# Varying a minibinder against a Streptomyces DsbA family protein

An isoleucine surrounded by acidic side chains marks this site on a DsbA family protein from Streptomyces. The binder set against it is a helical minibinder of 94 residues.

Target sequence: MNDASSPAALPQAPLVLDVWCELQCPDCHVALADLHALRARYGDRLDIRLRHFPLEKHKHAYAAAQAAEEAIEQGQGWPYVEAVLGRTDELAKQGEKLLVKVAGELGLDAEELDTALIDGRHLLIVDADQAEGKAIGVTGTPTYVIGGERLDGSKSQEGLRARIEEIADRLLAEADQRQ

Starting binder: SDYLDENHDELFRIVQKQLGPDYPEFLLELYEILRRYKDDDGFDDDFYDGDLRDLLDKFGFSRDDKETIVEIFRDRDMRRAMYEKLERYARRHQ

Folding the sequences together gives this model.
Amino acid sequence: MNDASSPAALPQAPLVLDVWCELQCPDCHVALADLHALRARYGDRLDIRLRHFPLEKHKHAYAAAQAAEEAIEQGQGWPYVEAVLGRTDELAKQGEKLLVKVAGELGLDAEELDTALIDGRHLLIVDADQAEGKAIGVTGTPTYVIGGERLDGSKSQEGLRARIEEIADRLLAEADQRQ
Amino acid sequence: SDYLDENHDELFRIVQKQLGPDYPEFLLELYEILRRYKDDDGFDDDFYDGDLRDLLDKFGFSRDDKETIVEIFRDRDMRRAMYEKLERYARRHQ
Repeated sequence: MNDASSPAALPQAPLVLDVWCELQCPDCHVALADLHALRARYGDRLDIRLRHFPLEKHKHAYAAAQAAEEAIEQGQGWPYVEAVLGRTDELAKQGEKLLVKVAGELGLDAEELDTALIDGRHLLIVDADQAEGKAIGVTGTPTYVIGGERLDGSKSQEGLRARIEEIADRLLAEADQRQ
Repeated sequence: SDYLDENHDELFRIVQKQLGPDYPEFLLELYEILRRYKDDDGFDDDFYDGDLRDLLDKFGFSRDDKETIVEIFRDRDMRRAMYEKLERYARRHQ
């Protein structure tokens, strides 16, 4: 019989914050300050995950989401996403040329990223994220999901970081008590 | 433009569902078809779609998907944009 008294339990999985986002969205660019603050506060205990929600009104949102997936595959997802979000006017004007240029600036394999945009290899992953977002009630970007609570930042982000911190503090304190 | 991006994405939604993510033979054959209809001055408004239909039959696309893909390629600007992308793809895949 298994005796499960365990002061040396395995490390717990980090708390997940899903951020439903698209890279031509100025509000997602504004959100980066909050994401940086959350990373600084929680470190490895909070896993901030990009979830694709391309908005139909933004001409290059689908291409940018695919480029982000390729950057993730190459191991630099968030650096790439943040770089593109800082250049939404250039993205609107230059499209895929900007996406490839940013990859090169970050030292990614820009030729392979261009190839991924040509062959559409990531398109169905982007579509699956968008469909999941719609199914859980995402209607705009950024939208946050943490601890089962959806927080819509598409019209105002005021107070949302504080609410995310409130949820995260509670859930992490609960996890600490179980160890 | 939005039209070209939308038609690129629609094409690859159909292609990914049929062939999965690793389809270099299809893309290289599509490139060769588009190359036949390019001259030094670009692409003509006229486009014989028989070669494209034969390719789609070879890869087992449904009748509805074939008609959707053929309609996308009736647009000269779409043929030009796709040819330019597939030329890069072909150089890298050869």

That isoleucine is target I118. Binder helix 5 lies against it and reaches the target's E96, E111 and D114. Helices 1 and 2 meet target D119, and helix 1 also touches target K59, L123, L124 and D127.

All structures and binding effects here are computed predictions, not laboratory measurements. Each variant is compared with its parent, the best design up to that point.

## D2K+R13V

Is the D2K+R13V variant predicted to be a poorer binder than the parent? Yes, a poorer one.

In the parent's helix 1, D2 rests against target K59, while R13 lies on target L123 and forms a salt bridge with D127. K2 makes no lasting contact, and the short V13 only grazes target Y62 and L123. Binder K17 picks up D127, but H8, D9 and F12 lose contacts. Either charge repulsion at K59 or the loss of the arginine could be responsible.

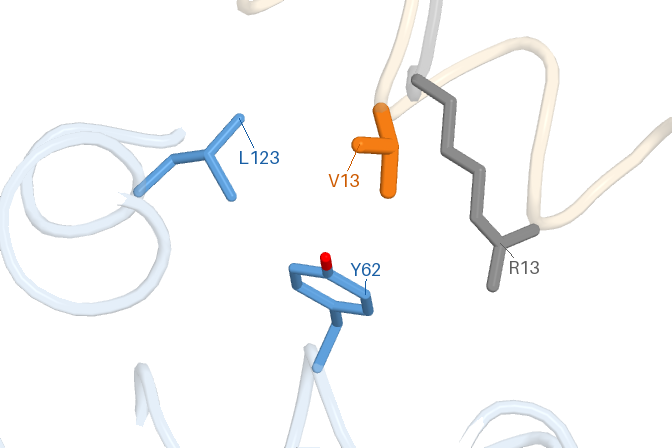
R13V near target Y62 and L123, with the old binder laid onto the new pose, the old side chain gray, the new one orange and target residues blue. Each close-up shows one of several predicted models, with close polar atoms joined by dashes; only those that persist from model to model count as bonds in the text.

## R92Y

Does R92Y make this a better binder in the model? No, a far worse one.

From helix 5, R92 forms salt bridges with target E111 and D114 and a hydrogen bond with T115. The tyrosine variant cannot be placed reliably on the target. A neutral ring is probably a poor replacement for a positive charge between carboxylates.

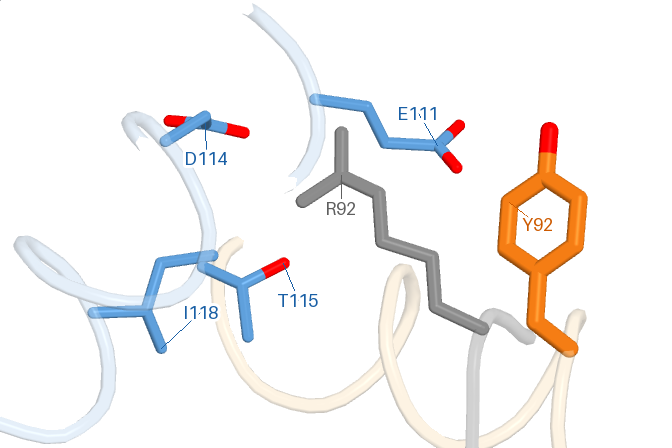
R92Y laid onto the parent's pose, with target E111, D114, T115 and I118.

## F12Y+K85A

Is the F12Y+K85A variant expected to bind more strongly? No, much more weakly.

In the parent, F12 on helix 1 leans on target D119, while K85 on helix 5 lies along target I118 and pairs with E96. The variant has no dependable binding geometry. It adds a hydroxyl at 12 and removes both reach and charge at 85, and this pair alone cannot separate the effects.

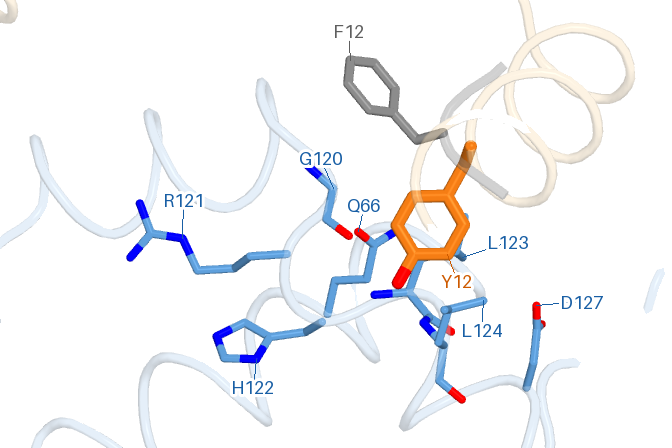
F12Y laid onto the parent's pose, with target Q66, G120, R121, H122, L123, L124 and D127.

## L86Y

Is L86Y a poorer binder than the parent in the prediction? Yes, far poorer.

Binder L86, on helix 5, only brushes target I118, yet with tyrosine there the model finds no convincing complex. So faint a contact does not explain the loss. The larger ring may disturb how helix 5 sits within the binder.

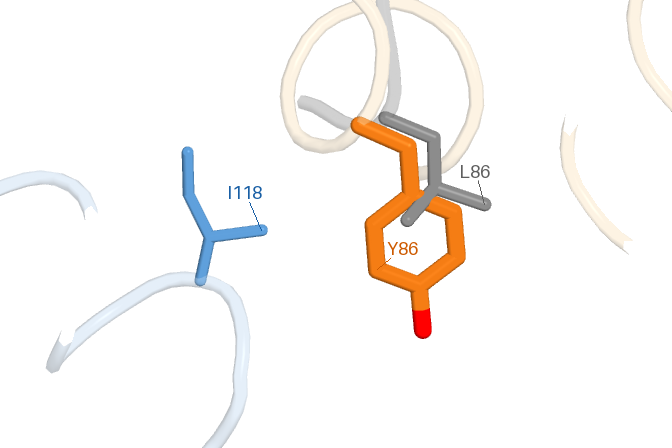
L86Y laid onto the parent's pose, beside target I118.

## F12Y

Does F12Y alone improve predicted binding? No, it makes it worse.

Where F12 touches target D119, Y12 spreads over I118, D119 and G120 and hydrogen-bonds to the I118 backbone. Binder H8 loses its own bond to that backbone, and binder D9 moves from target L123 to Y62, so the hydroxyl seems to displace an existing interaction. The loss is milder than with F12Y+K85A, suggesting that K85A adds harm of its own.

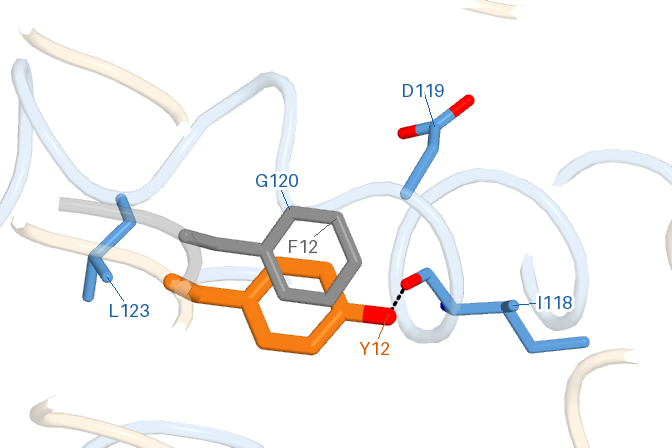
F12Y with target I118, D119, G120 and L123.

## E6R+R35D

Is the E6R+R35D variant a stronger binder in the model? Yes, stronger.

Neither position 6 on helix 1 nor position 35 on helix 2 holds a contact with the target, before or after, so contacts do not explain the gain. The charge reversals might act through the binder's own stability or through longer-range electrostatics. Both are carried forward in the new parent.

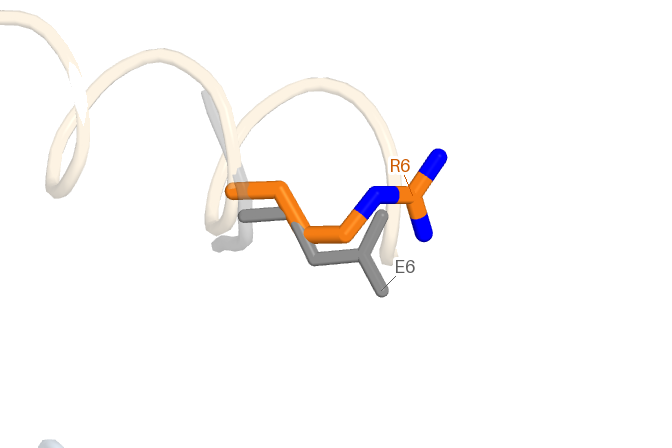
E6R, with no target residue near enough to be drawn.

## Q16R+E87K

Is the Q16R+E87K variant computed to bind more poorly than this parent? Yes, much more poorly.

Q16 on helix 1 hydrogen-bonds to the backbone of target G120 and sits against R121 and L124. R16 touches the same residues but lacks the bond, and it puts a positive charge beside target R121. That is a plausible cost, although E87K on helix 5 may contribute even though neither side chain there steadily touches the target.

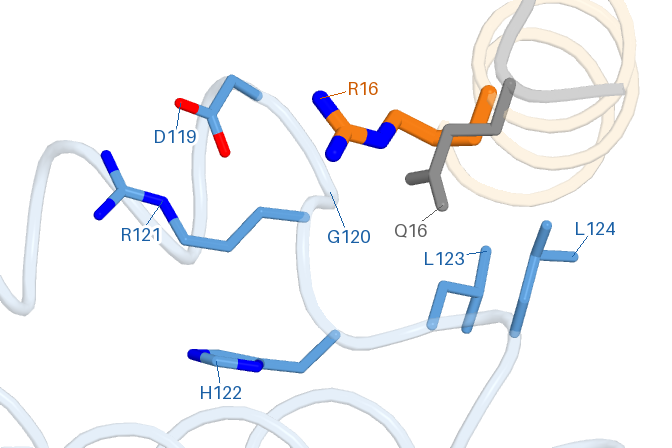
Q16R with target D119, G120, R121, H122, L123 and L124.

## K85R+R92H

Does K85R+R92H give a better predicted binder? No, a worse one.

Binder R85 keeps the contact with target I118, bonds to the L117 backbone and makes a salt bridge to E96 that this parent lacks. H92 still reaches target E111 and D114, but with hydrogen bonds in place of salt bridges. Histidine is shorter than arginine and mostly neutral, so the loss at 92 may outweigh any gain at 85.

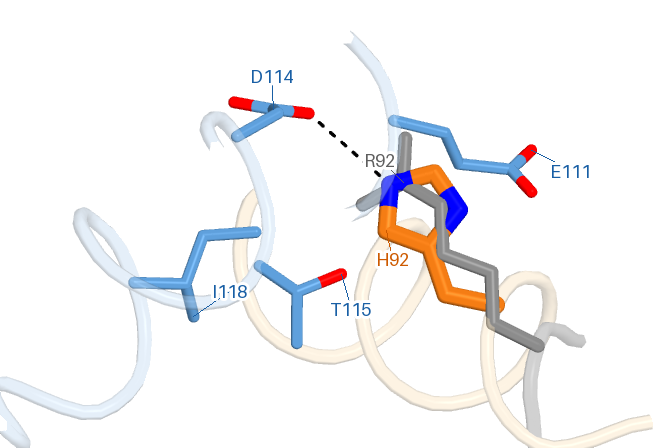
R92H with target E111, D114, T115 and I118.

## D2Q+Y89H

Is the D2Q+Y89H variant predicted to be a stronger binder? No, a far weaker one.

Binder Q2 gives up the aspartate's negative charge and most of its contact with target K59. On helix 5, H89 keeps the tyrosine's contacts with target T115 and I118 and adds a hydrogen bond to D119. These changes hardly account for so large a drop, though a smaller, more polar ring may cover I118 less well.

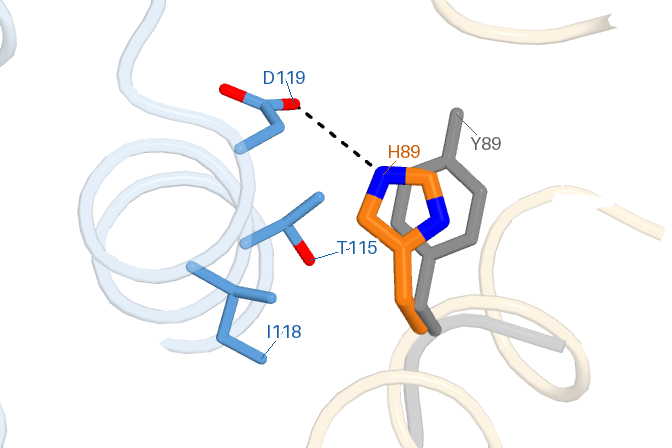
Y89H with target T115, I118 and D119.

## F12R

Is F12R a poorer binder than the parent in the model? Yes, by a wide margin.

Binder F12 rests on target D119, so arginine might seem a natural partner, but the variant yields no trustworthy pose. Together with F12Y, this suggests that the position prefers a nonpolar side chain. Nearby target R121 could also repel the new charge.

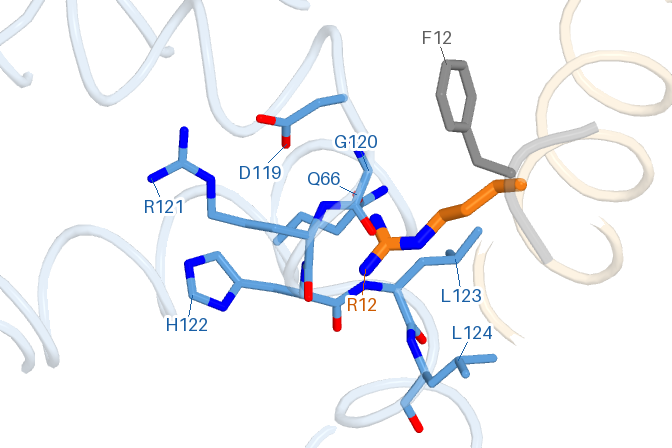
F12R laid onto the parent's pose, with target Q66 and D119 through L124.

## K17L+K85F

Does K17L+K85F make for better computed binding? No, far worse.

In the parent, K17 on helix 1 touches target L124 and K85 touches target I118. Both partners are hydrophobic, yet with hydrophobic replacements the binder cannot be positioned with confidence. Lysine may suit these spots because its flexible stem offers nonpolar contact while its charge complements a largely acidic site.

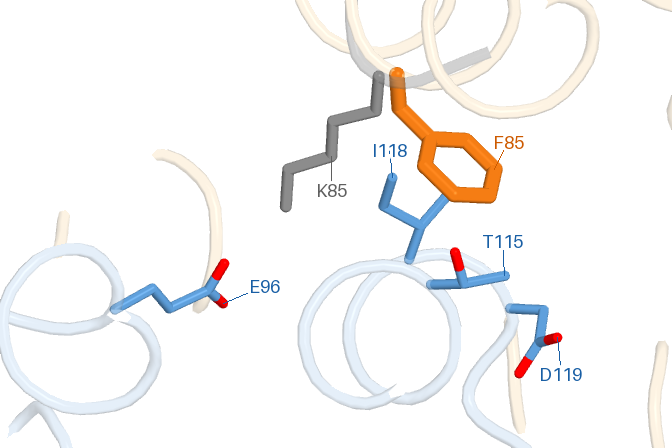
K85F laid onto the parent's pose, with target E96, T115, I118 and D119.

## Y23T

Is the Y23T variant expected to be a stronger binder? Yes, it is.

Y23 on helix 2 lies against target D119 and bonds to its backbone, whereas T23 scarcely reaches it. Binder Q16 shifts its hydrogen bond from the G120 backbone to that of D119, and binder Y89 gains a bond to D119. Removing the ring may let these neighbours settle, though the Q16 shift also occurs in K85R+R92H and D2Q+Y89H and so cannot ensure a gain. Y23T joins the parent.

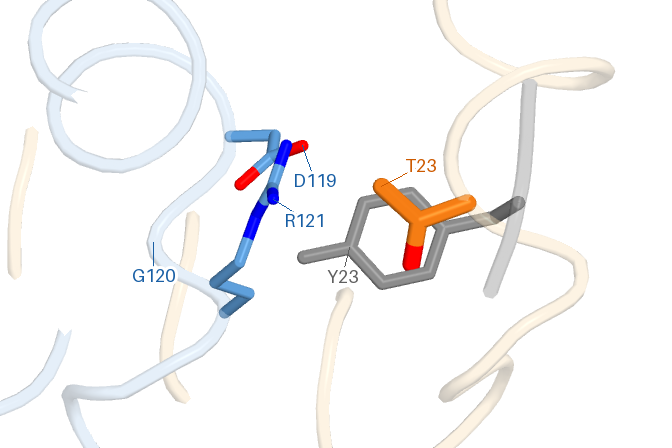
Y23T with target D119, G120 and R121.

## D5P

Is D5P predicted to be a poorer binder than the parent? No, an equivalent one.

D5 on helix 1 only skims target K59, while P5 sits against it. Binder K85 also regains its salt bridge with target E96. Proline often strains a helix, but may be tolerated this near the start, or the added contacts may offset its cost. The parent keeps D5.

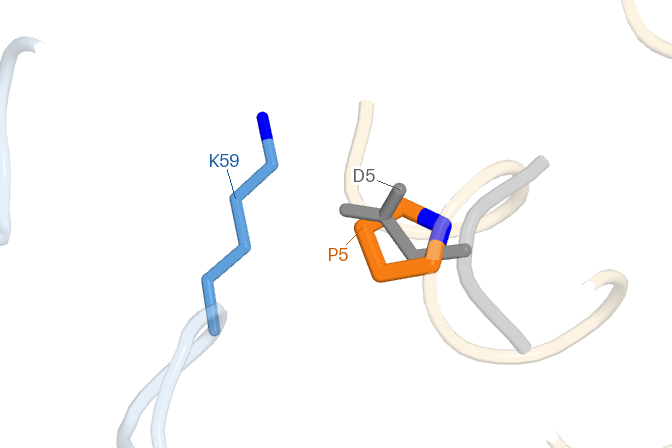
D5P beside target K59.

## K17I+Y89L

Does K17I+Y89L make a better binder in the model? No, a worse one.

Binder I17 makes fuller contact with target L124 than the lysine does. L89, however, retains only target I118, giving up the tyrosine's contacts with T115 and D119, hydrogen bond included. Binder D2, H8 and D9 lose contacts too. The missing ring and hydroxyl are a likely cause, but neither substitution is tested alone.

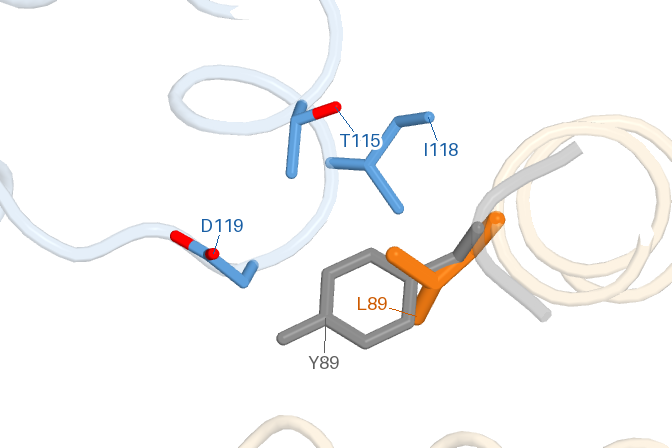
Y89L with target T115, I118 and D119.

## K85W+H93D

Is the K85W+H93D variant computed to bind more strongly? No, far more weakly.

On the parent's helix 5, K85 lies on target I118 and H93 just reaches T115. No reliable complex emerges for the variant. Tryptophan may be too bulky beside I118, and D93 would bring negative charge toward an acidic target helix.

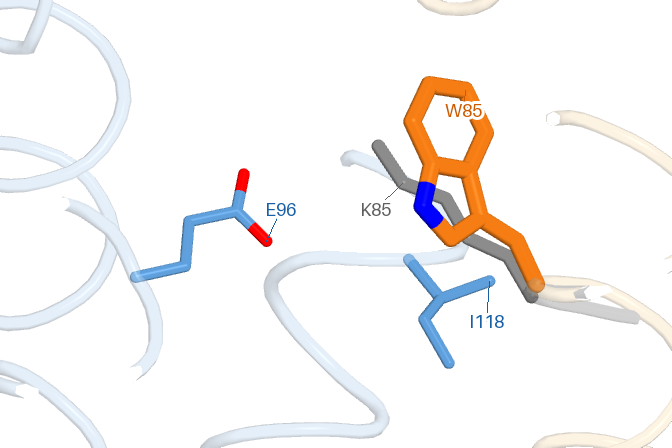
K85W laid onto the parent's pose, with target E96 and I118.

## K85L

Is K85L alone expected to give a poorer binder than the parent? Yes, a far poorer one.

The binder adopts a different pose, in which L85 meets target I125 instead of I118. This substitution isolates position 85 and agrees with the paired variants carrying alanine, phenylalanine or tryptophan there. A long, positive side chain appears to help hold helix 5 in register, even though its salt bridge to target E96 comes and goes.

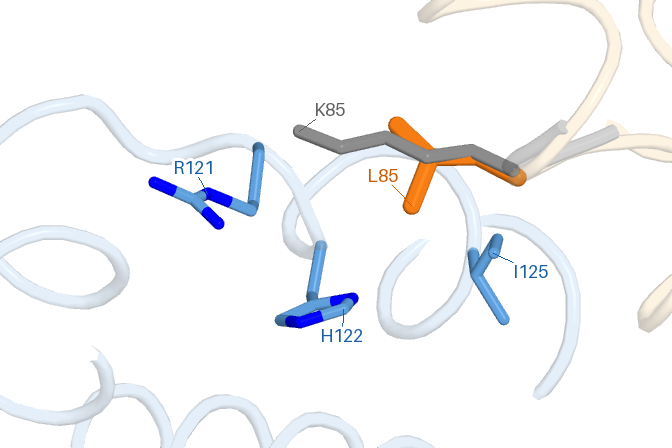
K85L with target R121, H122 and I125, the old binder laid onto the new pose.

## D5I+F12M

Does D5I+F12M make this a better binder in the prediction? Yes, it does.

Binder I5 settles against target K59, which D5 hardly reaches, and M12 keeps the contact with target D119 while extending to G120. Binder H8 now rests on I118 as well as bonding to its backbone, and K85 pairs with target E96. Flexible, nonpolar methionine may fit here without competing with H8. D5P makes several similar contacts without a gain, however, so the credit cannot be assigned. Both substitutions are kept.

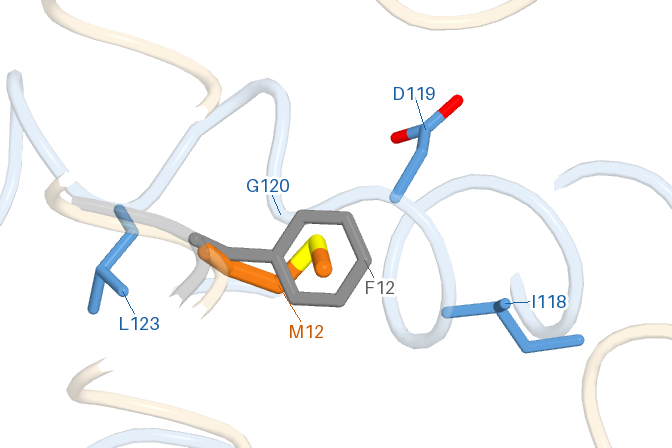
F12M with target I118, D119, G120 and L123.

## D5I+E6R+F12M+Y23T+R35D

This combination is the best design of the series. It is predicted to bind far better than the start, and its interface is modelled with confidence.

Final binder: SDYLIRNHDELMRIVQKQLGPDTPEFLLELYEILDRYKDDDGFDDDFYDGDLRDLLDKFGFSRDDKETIVEIFRDRDMRRAMYEKLERYARRHQ

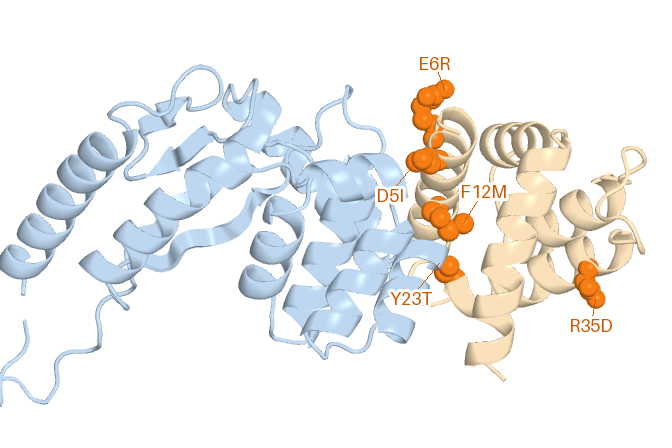
The whole final complex, with the target pale blue, the binder pale orange and the side chains that differ from the start as orange spheres.

## What this target wants from a binder

The predictions favor a helix 5 that covers target I118 and offers positive charge to the acids around it. Binder K85 pairs with target E96, R88 with D114, and R92 with E111 and D114. Tyrosine at 89 supplies both a broad ring over target T115 and I118 and a hydrogen bond to D119.

On helix 1, the favored design has a nonpolar residue at 12, with H8 and Q16 bonding to the target backbone. Binder R13 pairs with target D127, while D2 and I5 meet target K59. On helix 2, L27 rests on target D119, and threonine is preferred to tyrosine at 23.

The predictions argue against uncharged residues at binder positions 85 and 92, tyrosine or arginine at 12, and tyrosine at 86. Replacing binder D2, R13, Q16 or Y89 also looks risky, though that evidence comes only from paired substitutions.